# Mutating an antibody Fv against a heavy-metal-associated domain

The target was a bacterial heavy-metal-associated domain-containing protein. The site lay across its lysine-rich β-strands and neighbouring loops.

Target sequence: MKTNLRTEDLTCPSCIKKIESGIGKKEGVSKVDVKFNLNKVTVEHDESVTGDELKNVIEKLGYPVKSVKSSA

Starting Fv: VH: EVQLVQSGAEVKKPGASVKVSCKASGYTFTNYNMHWVRQAPGQGLEWIGYIYLKLLIPTYARKFQGRVTMTADTSTSTVYMELSSLRSEDTAVYYCARDVSEYSEGMAYWGQGTLVTVSS VL: DVQVTQSPSSLSASVGDRVTITCRSSQSEEYKNHIIEISWYLHKPGKAPQLLIYEDTDRASGVPDRFSGSGSGTDFTLTISSLQPEDFATYYCQQDIHNLYTFGQGTKVEIK

Predicted complex (target, then binder):
Amino acid sequence: MKTNLRTEDLTCPSCIKKIESGIGKKEGVSKVDVKFNLNKVTVEHDESVTGDELKNVIEKLGYPVKSVKSSA
Amino acid sequence: EVQLVQSGAEVKKPGASVKVSCKASGYTFTNYNMHWVRQAPGQGLEWIGYIYLKLLIPTYARKFQGRVTMTADTSTSTVYMELSSLRSEDTAVYYCARDVSEYSEGMAYWGQGTLVTVSS
Amino acid sequence: DVQVTQSPSSLSASVGDRVTITCRSSQSEEYKNHIIEISWYLHKPGKAPQLLIYEDTDRASGVPDRFSGSGSGTDFTLTISSLQPEDFATYYCQQDIHNLYTFGQGTKVEIK
Repeated sequence: MKTNLRTEDLTCPSCIKKIESGIGKKEGVSKVDVKFNLNKVTVEHDESVTGDELKNVIEKLGYPVKSVKSSA
Repeated sequence: EVQLVQSGAEVKKPGASVKVSCKASGYTFTNYNMHWVRQAPGQGLEWIGYIYLKLLIPTYARKFQGRVTMTADTSTSTVYMELSSLRSEDTAVYYCARDVSEYSEGMAYWGQGTLVTVSS
Repeated sequence: DVQVTQSPSSLSASVGDRVTITCRSSQSEEYKNHIIEISWYLHKPGKAPQLLIYEDTDRASGVPDRFSGSGSGTDFTLTISSLQPEDFATYYCQQDIHNLYTFGQGTKVEIK
């Protein structure tokens, strides 16, 4: 499964690394990409992971999430 | 409505440089990435790079690294692409293109194209 | 180097035919841990390219529903369910991997 999350502006490398590390630690996640020029976090994961769970991880790191879209 | 208007056709000799402009209107200029794409005669589309306008940071395809420079003037909403050390194989139509949205890639809006001819 | 290959390079079809074009990534070791996303474009001589599909499956505004994108991982497909006269053109996929974009070589769809 692939989930795209849109954040508020991501302008620093440490913010990007925090999101990648926090999402990457979650069980069921295989890949994570942060595209700072699009404020976009893309996550490849199994069916045990929900878009809302991924949103919660990012927001607990301090980065508001504007939208979540998942696809199989 | 979104419009991208490019500078006119150019004829150059090998070894010269060319600078193509792309003036944007109808949207908030700095909120979107601007791509450059070319097509040589009888060839497919080729991505050159983009510029992230919020920070004015370009990213170039490896083939063009060292020969291309992308800049912008936010006061005139204009993006520039300069290609140096021109060769005959650089003869192509050059396009600027904007992403679908601030948050999604996909080049939805295109300039009219600029023909650059490199001939001796 | 990350490359993307379209298949077929050309095809002949009639109005009303179902057309399928594929796009396959040769993902390099450098980018194997990054996620691939595909866009599809229609291009006619003398015109700017037209975006059909972005983010693998999303139709761009104004694109008819006969165009659909599918696939995941390294293998992606554009389907035209019923070819129309205006659909005779060259089609390109474009791969995005880690903010590096690569067009496929193109697929020319010609009238039979």

Every structure and effect described here came from computational prediction, not measurement. Numbering is sequential along each chain. Binder residues are labelled VH or VL, and unlabelled residues belong to the target.

In the starting model, acidic binder side chains paired with Lys2, Arg6, Lys35, Lys40 and Lys69. CDR-L1 lay against the strands, while VH Asn33, VH Tyr50 and VH Tyr52 gathered around Asn37 in a target loop.

## Design 1: VH Tyr103Lys and VL Lys32Arg

With these mutations, predicted target engagement fell far below that of the start. VH Tyr103 in CDR-H3 had rested against Arg6 and Asn39 and hydrogen-bonded to Lys66, while VL Lys32 in CDR-L1 had made a backbone hydrogen bond with Lys31. The mutant could not be placed reliably, so repulsion between VH Lys103 and its basic neighbours was only a plausible explanation.

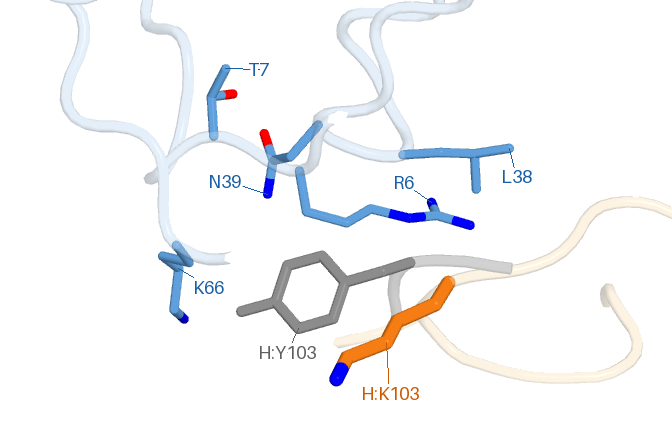
VH Tyr103Lys, with the old side chain in gray, the new one in orange, and target residues including Arg6, Asn39 and Lys66 in blue. These views use one predicted model apiece and draw its polar contacts as dashes; the text counts only contacts that most of the models share.

## Design 2: VH Lys54Asn and VL Ile35Lys

This pair greatly weakened predicted binding relative to the start. VH Lys54 in CDR-H2 had formed a salt bridge with Asp9, and VL Ile35 in CDR-L1 had nestled among Lys2, Lys31, Thr42, Val43 and Glu44. Again no dependable complex emerged. Removing the salt bridge or putting a charge into that close packing could each have been costly.

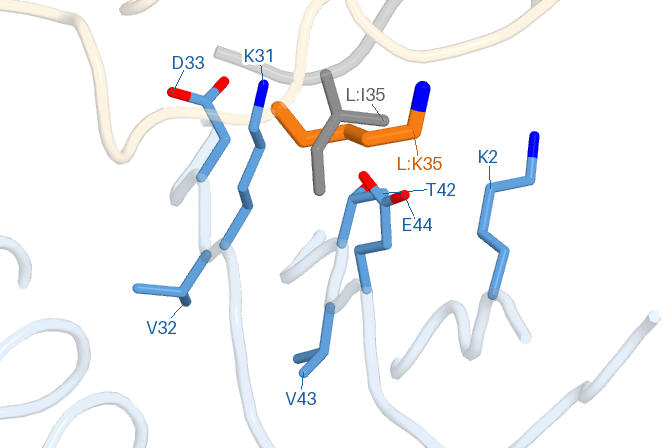
VL Ile35Lys among target Lys2, Lys31, Thr42, Val43 and Glu44.

## Design 3: VL Asp96Glu

In the presence of VL Asp96Glu, modelled binding appeared enhanced. This CDR-L3 residue kept its salt bridge with Lys35, which the longer glutamate may have reached more comfortably. Elsewhere, VL Glu37 gained a salt bridge with Lys2, although VL Asn99 lost its hydrogen bond to Asn37. This became the best design so far.

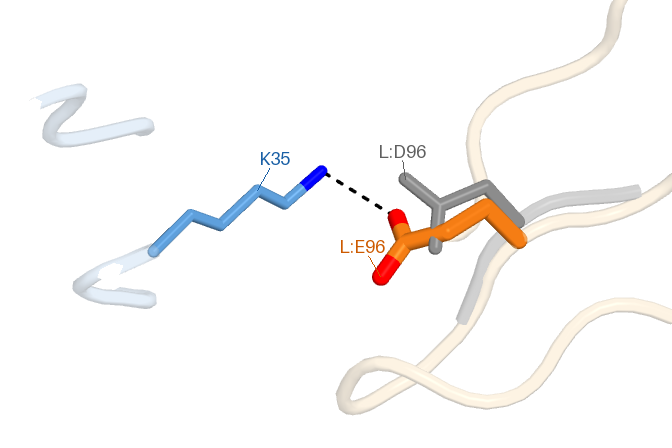
VL Asp96Glu beside target Lys35.

## Design 4: VH Glu105Arg and VL His34Tyr

These changes sharply decreased predicted affinity compared with design 3. VH Glu105 in CDR-H3 had bridged Lys35 and Lys40, whereas arginine brought a positive charge close to Lys35 and was probably repelled. In CDR-L1, VL His34 had hydrogen-bonded to Asp33, but tyrosine lay against Glu20 instead. Either mutation could have contributed.

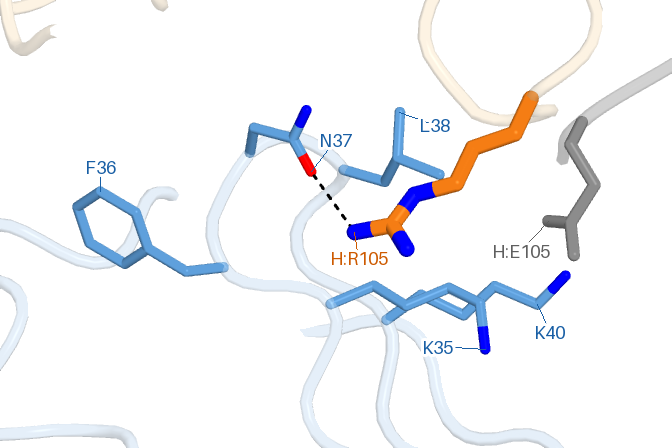
VH Glu105Arg near target Lys35, Asn37 and Lys40.

## Design 5: VH Tyr103Leu and VH Ser104Thr

The computed effect of this pair was a large reduction in engagement relative to design 3. Leucine made a backbone hydrogen bond with Arg6 but lost the tyrosine's packing against Arg6 and Asn39 and its bond to Lys66. Threonine, like serine, only grazed Leu38. The contacts pointed to the missing ring and hydroxyl, though neither mutation was tested alone.

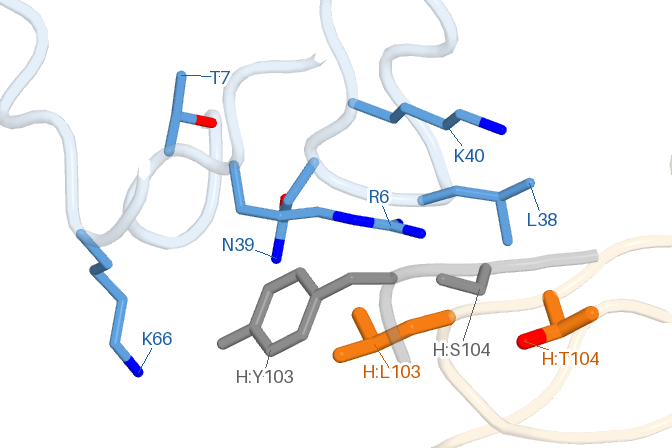
VH Tyr103Leu and VH Ser104Thr near target Arg6, Leu38, Asn39 and Lys66.

## Design 6: VH Leu55Phe and VL Ile35Tyr

Together these mutations severely weakened predicted binding. In CDR-H2, phenylalanine traded leucine's contact with Phe36 for Asp9 and Thr11. VL Tyr35 kept Lys2, Thr42 and Glu44 as neighbours but lost Lys31 and Val43, and its backbone hydrogen bond moved from Asp33 to Val32. The bulkier rings may have shifted both loops.

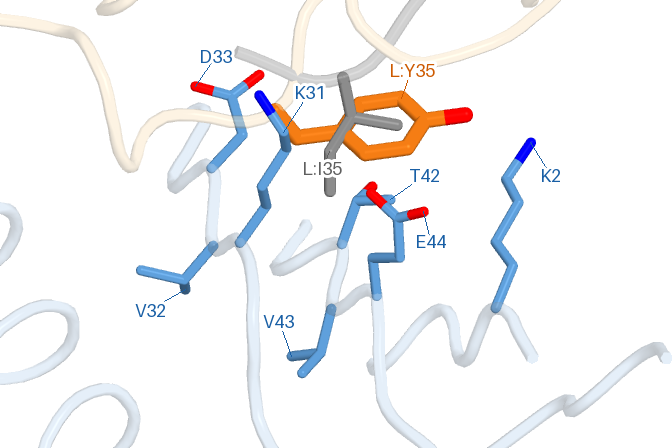
VL Ile35Tyr with target Lys2, Val32, Asp33, Thr42 and Glu44.

## Design 7: VL Asn33Phe

With VL Asn33Phe, modelled binding appeared essentially unaffected. Both side chains merely brushed Lys31, suggesting that this CDR-L1 position lay at the margin of the interface. Design 3 remained the best design so far.

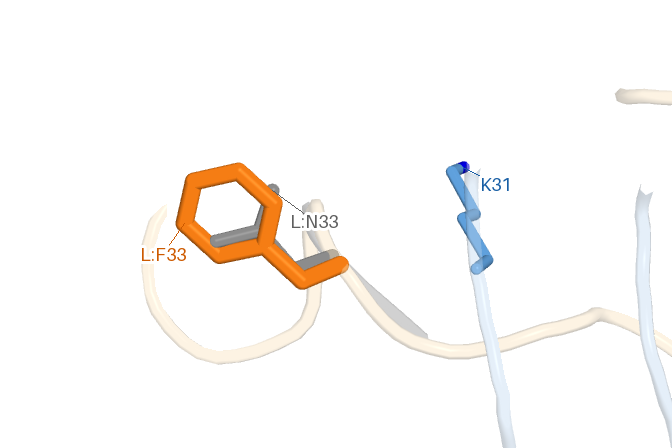
VL Asn33Phe beside target Lys31.

## Design 8: VL Asp56Glu

This CDR-L2 change did not appreciably alter predicted affinity. Glutamate preserved the salt bridge with Lys2, although VL Ile35 and VL Ile36 lost their contacts with that lysine. Either acid seemed adequate, and the mutation was not kept.

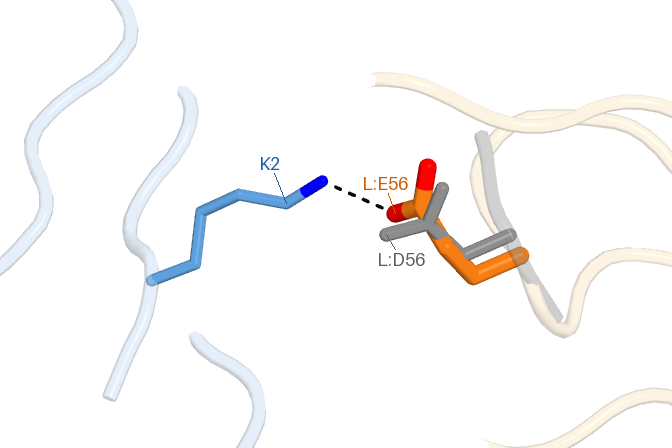
VL Asp56Glu beside target Lys2.

## Design 9: VH Ser104Thr and VL Glu96Ser

This pair improved predicted engagement over design 3. VL Ser96 gave up the salt bridge with Lys35, and VH Thr104 only skimmed Arg6 and Leu38, so the mutated residues' own contacts did not explain the gain. Around them, VH Ile57 reached Pro13, and VH Tyr103 gained a backbone bond with Arg6 and contact with Leu38 while losing its bond to Lys66. Both mutations were carried forward.

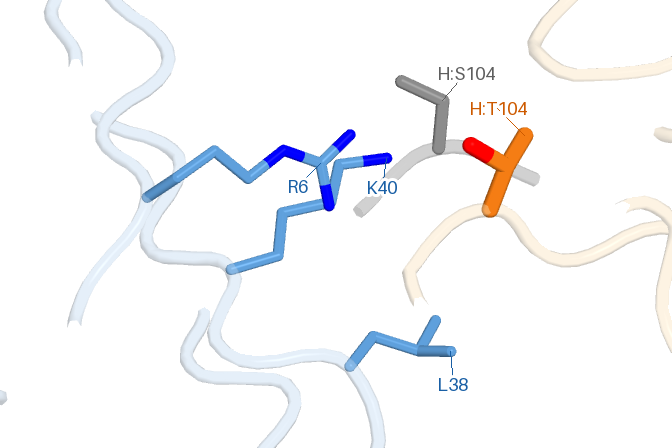
VH Ser104Thr near target Arg6, Leu38 and Lys40.

## Design 10: VL Asn99Phe

VL Asn99Phe weakened predicted binding relative to design 9. The CDR-L3 asparagine had lain loosely near Ile16 and the stretch from Val34 to Asn37, and phenylalanine found no lasting partner. The recently gained contacts with Pro13 and Leu38 also disappeared, which may have accounted for the decline.

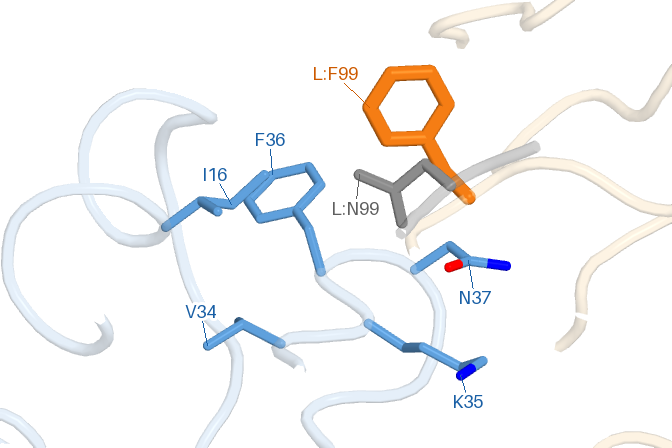
VL Asn99Phe with target Ile16, Lys35, Phe36 and Asn37.

## Design 11: VH Thr104Lys and VL Asn99Phe

With both mutations present, modelled binding appeared greatly diminished from design 9. VH Lys104 made only glancing contact with Leu38, as did VL Phe99 with Ile16, and VH Tyr103 lost its backbone bond with Arg6. The steeper fall than in design 10 implicated the lysine, perhaps because its charge sat poorly near Arg6 and Lys40.

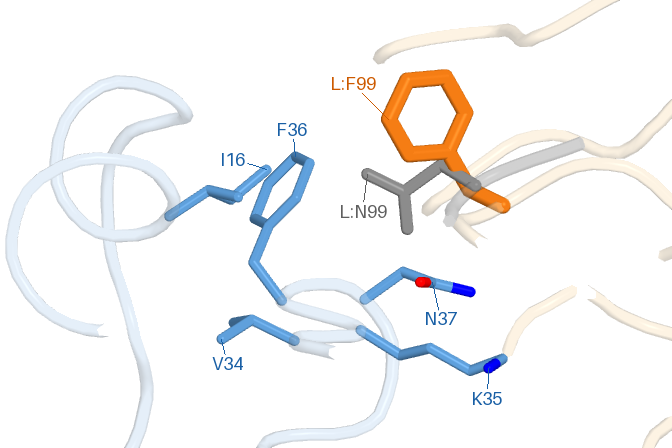
VL Asn99Phe with target Ile16 and Val34 through Asn37.

## Design 12: VL Ser96Glu and VL Asn99Phe

These CDR-L3 changes increased predicted affinity over design 9. VL Glu96 restored the salt bridge with Lys35, and VL Phe99 now settled against Lys35, Phe36 and Asn37. VH Tyr103 also regained its packing with Arg6 and its bond to Lys66.

Only the glutamate distinguished this design from design 10, so it helped when phenylalanine was present, possibly by holding Lys35 and the loop where the ring could engage. This became the best design so far.

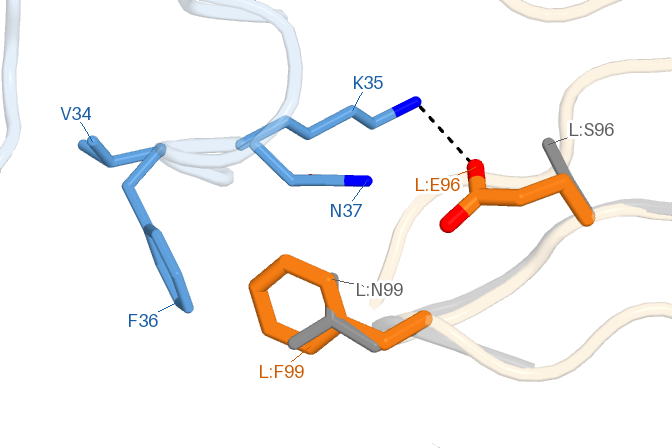
VL Asn99Phe and VL Ser96Glu near target Lys35, Phe36 and Asn37, with the old binder superimposed on the new pose.

## Design 13: VH Tyr103Trp and VL Phe99Ile

Computed engagement with this pair was far below that of design 12. Tryptophan stayed against Arg6 but lost Asn39 and Lys66. Isoleucine scarcely reached Asn37, giving up the packing of the phenylalanine ring. Contacts thinned at both positions, and their shares of the loss could not be separated.

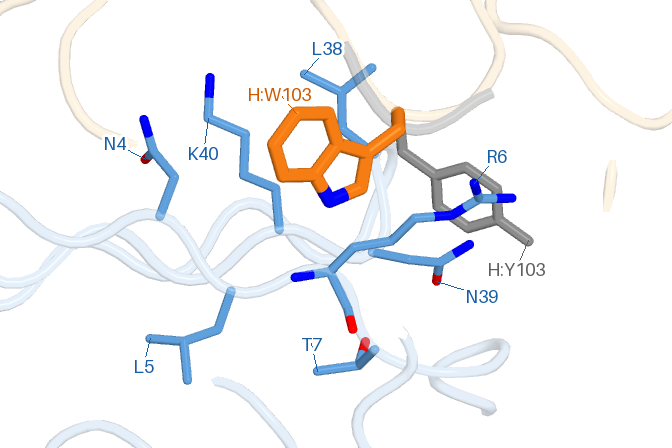
VH Tyr103Trp near target Arg6, Leu38 and Asn39.

## Design 14: VL Lys32Phe and VL Tyr101Thr

These mutations greatly weakened predicted binding. VL Phe32 retained the backbone bond with Lys31, and neither side chain at VL position 101 made sustained contact with the target. Yet VH Glu105 lost its salt bridges with Lys35 and Lys40, and VH Thr104 its hydrogen bond to Arg6. The effect seemed indirect, and one possibility was that VL Tyr101 had supported CDR-H3.

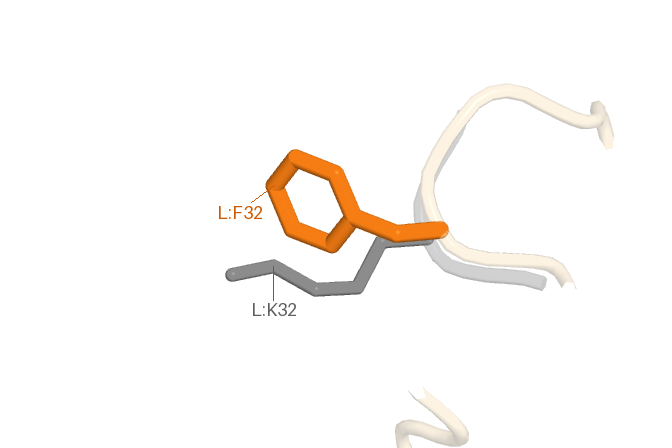
VL Lys32Phe, with no target residue near enough to show.

## Design 15: VH Tyr103Trp and VH Thr104Phe

In the presence of these larger side chains, modelled binding appeared diminished relative to design 12. Tryptophan lay against Arg6 and Asn39 but no longer engaged Lys66. Phenylalanine exchanged threonine's hydrogen bond to Arg6 for contact with Lys40. The added aromatic surface apparently did not repay the lost polar contacts.

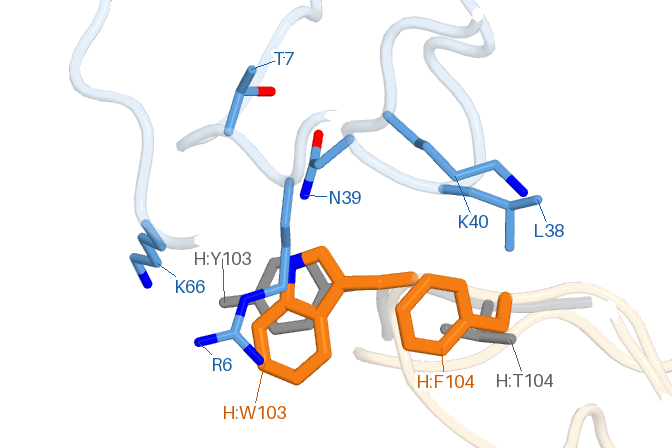
VH Tyr103Trp and VH Thr104Phe near target Arg6, Asn39, Lys40 and Lys66.

## Design 16: VH Lys54Thr and VL Asn33Trp

This pair decreased predicted affinity compared with design 12. The short, neutral VH Thr54 lost the salt bridge with Asp9, while VL Trp33 stayed peripheral, near Ser30, Lys31 and Asp33. Because design 7 had tolerated a ring at VL position 33, the missing salt bridge was the likelier cause.

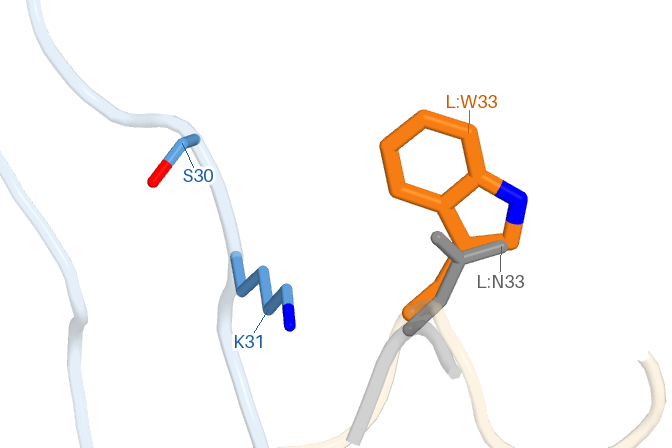
VL Asn33Trp beside target Ser30 and Lys31.

## The resulting Fv

Design 12 was the best overall, with predicted binding far better than the start. Its net mutations were VH Ser104Thr, VL Asp96Glu and VL Asn99Phe.

Final Fv: VH: EVQLVQSGAEVKKPGASVKVSCKASGYTFTNYNMHWVRQAPGQGLEWIGYIYLKLLIPTYARKFQGRVTMTADTSTSTVYMELSSLRSEDTAVYYCARDVSEYTEGMAYWGQGTLVTVSS VL: DVQVTQSPSSLSASVGDRVTITCRSSQSEEYKNHIIEISWYLHKPGKAPQLLIYEDTDRASGVPDRFSGSGSGTDFTLTISSLQPEDFATYYCQQEIHFLYTFGQGTKVEIK

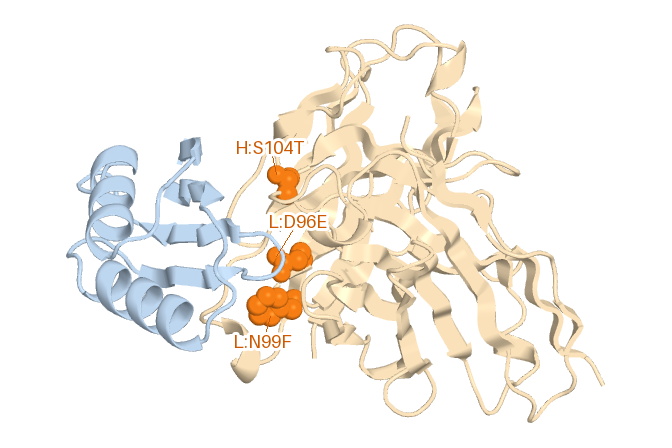
The final complex, with the target in pale blue, the binder in pale orange, and side chains that differ from the start as orange spheres.

## What the predictions favored

The predictions favored acidic side chains facing the basic strands. VH Glu105 and VL Glu96 met Lys35, while VL Glu37, VL Glu55, VL Asp56 and VL Asp58 together covered Lys2, Arg6, Lys40 and Lys69. A positive charge suited VH position 54, opposite Asp9.

For packing, they favored isoleucine at VL position 35 and tyrosine at VH position 103, with a small hydroxyl-bearing residue at VH position 104. VH Asn33, VH Tyr50 and VH Tyr52 held the Asn37 loop but were never varied. Phenylalanine at VL position 99 joined them only alongside VL Glu96, so a mutation that fared poorly alone could still belong in a better combination.

The predictions disfavored new positive charges in CDR-H3, charged or bulky replacements for VL Ile35, and changes that disturbed the salt bridges of VH Glu105 with Lys35 from a distance. Most of this evidence came from paired mutations, making the lessons firmer for the combinations than for any single residue.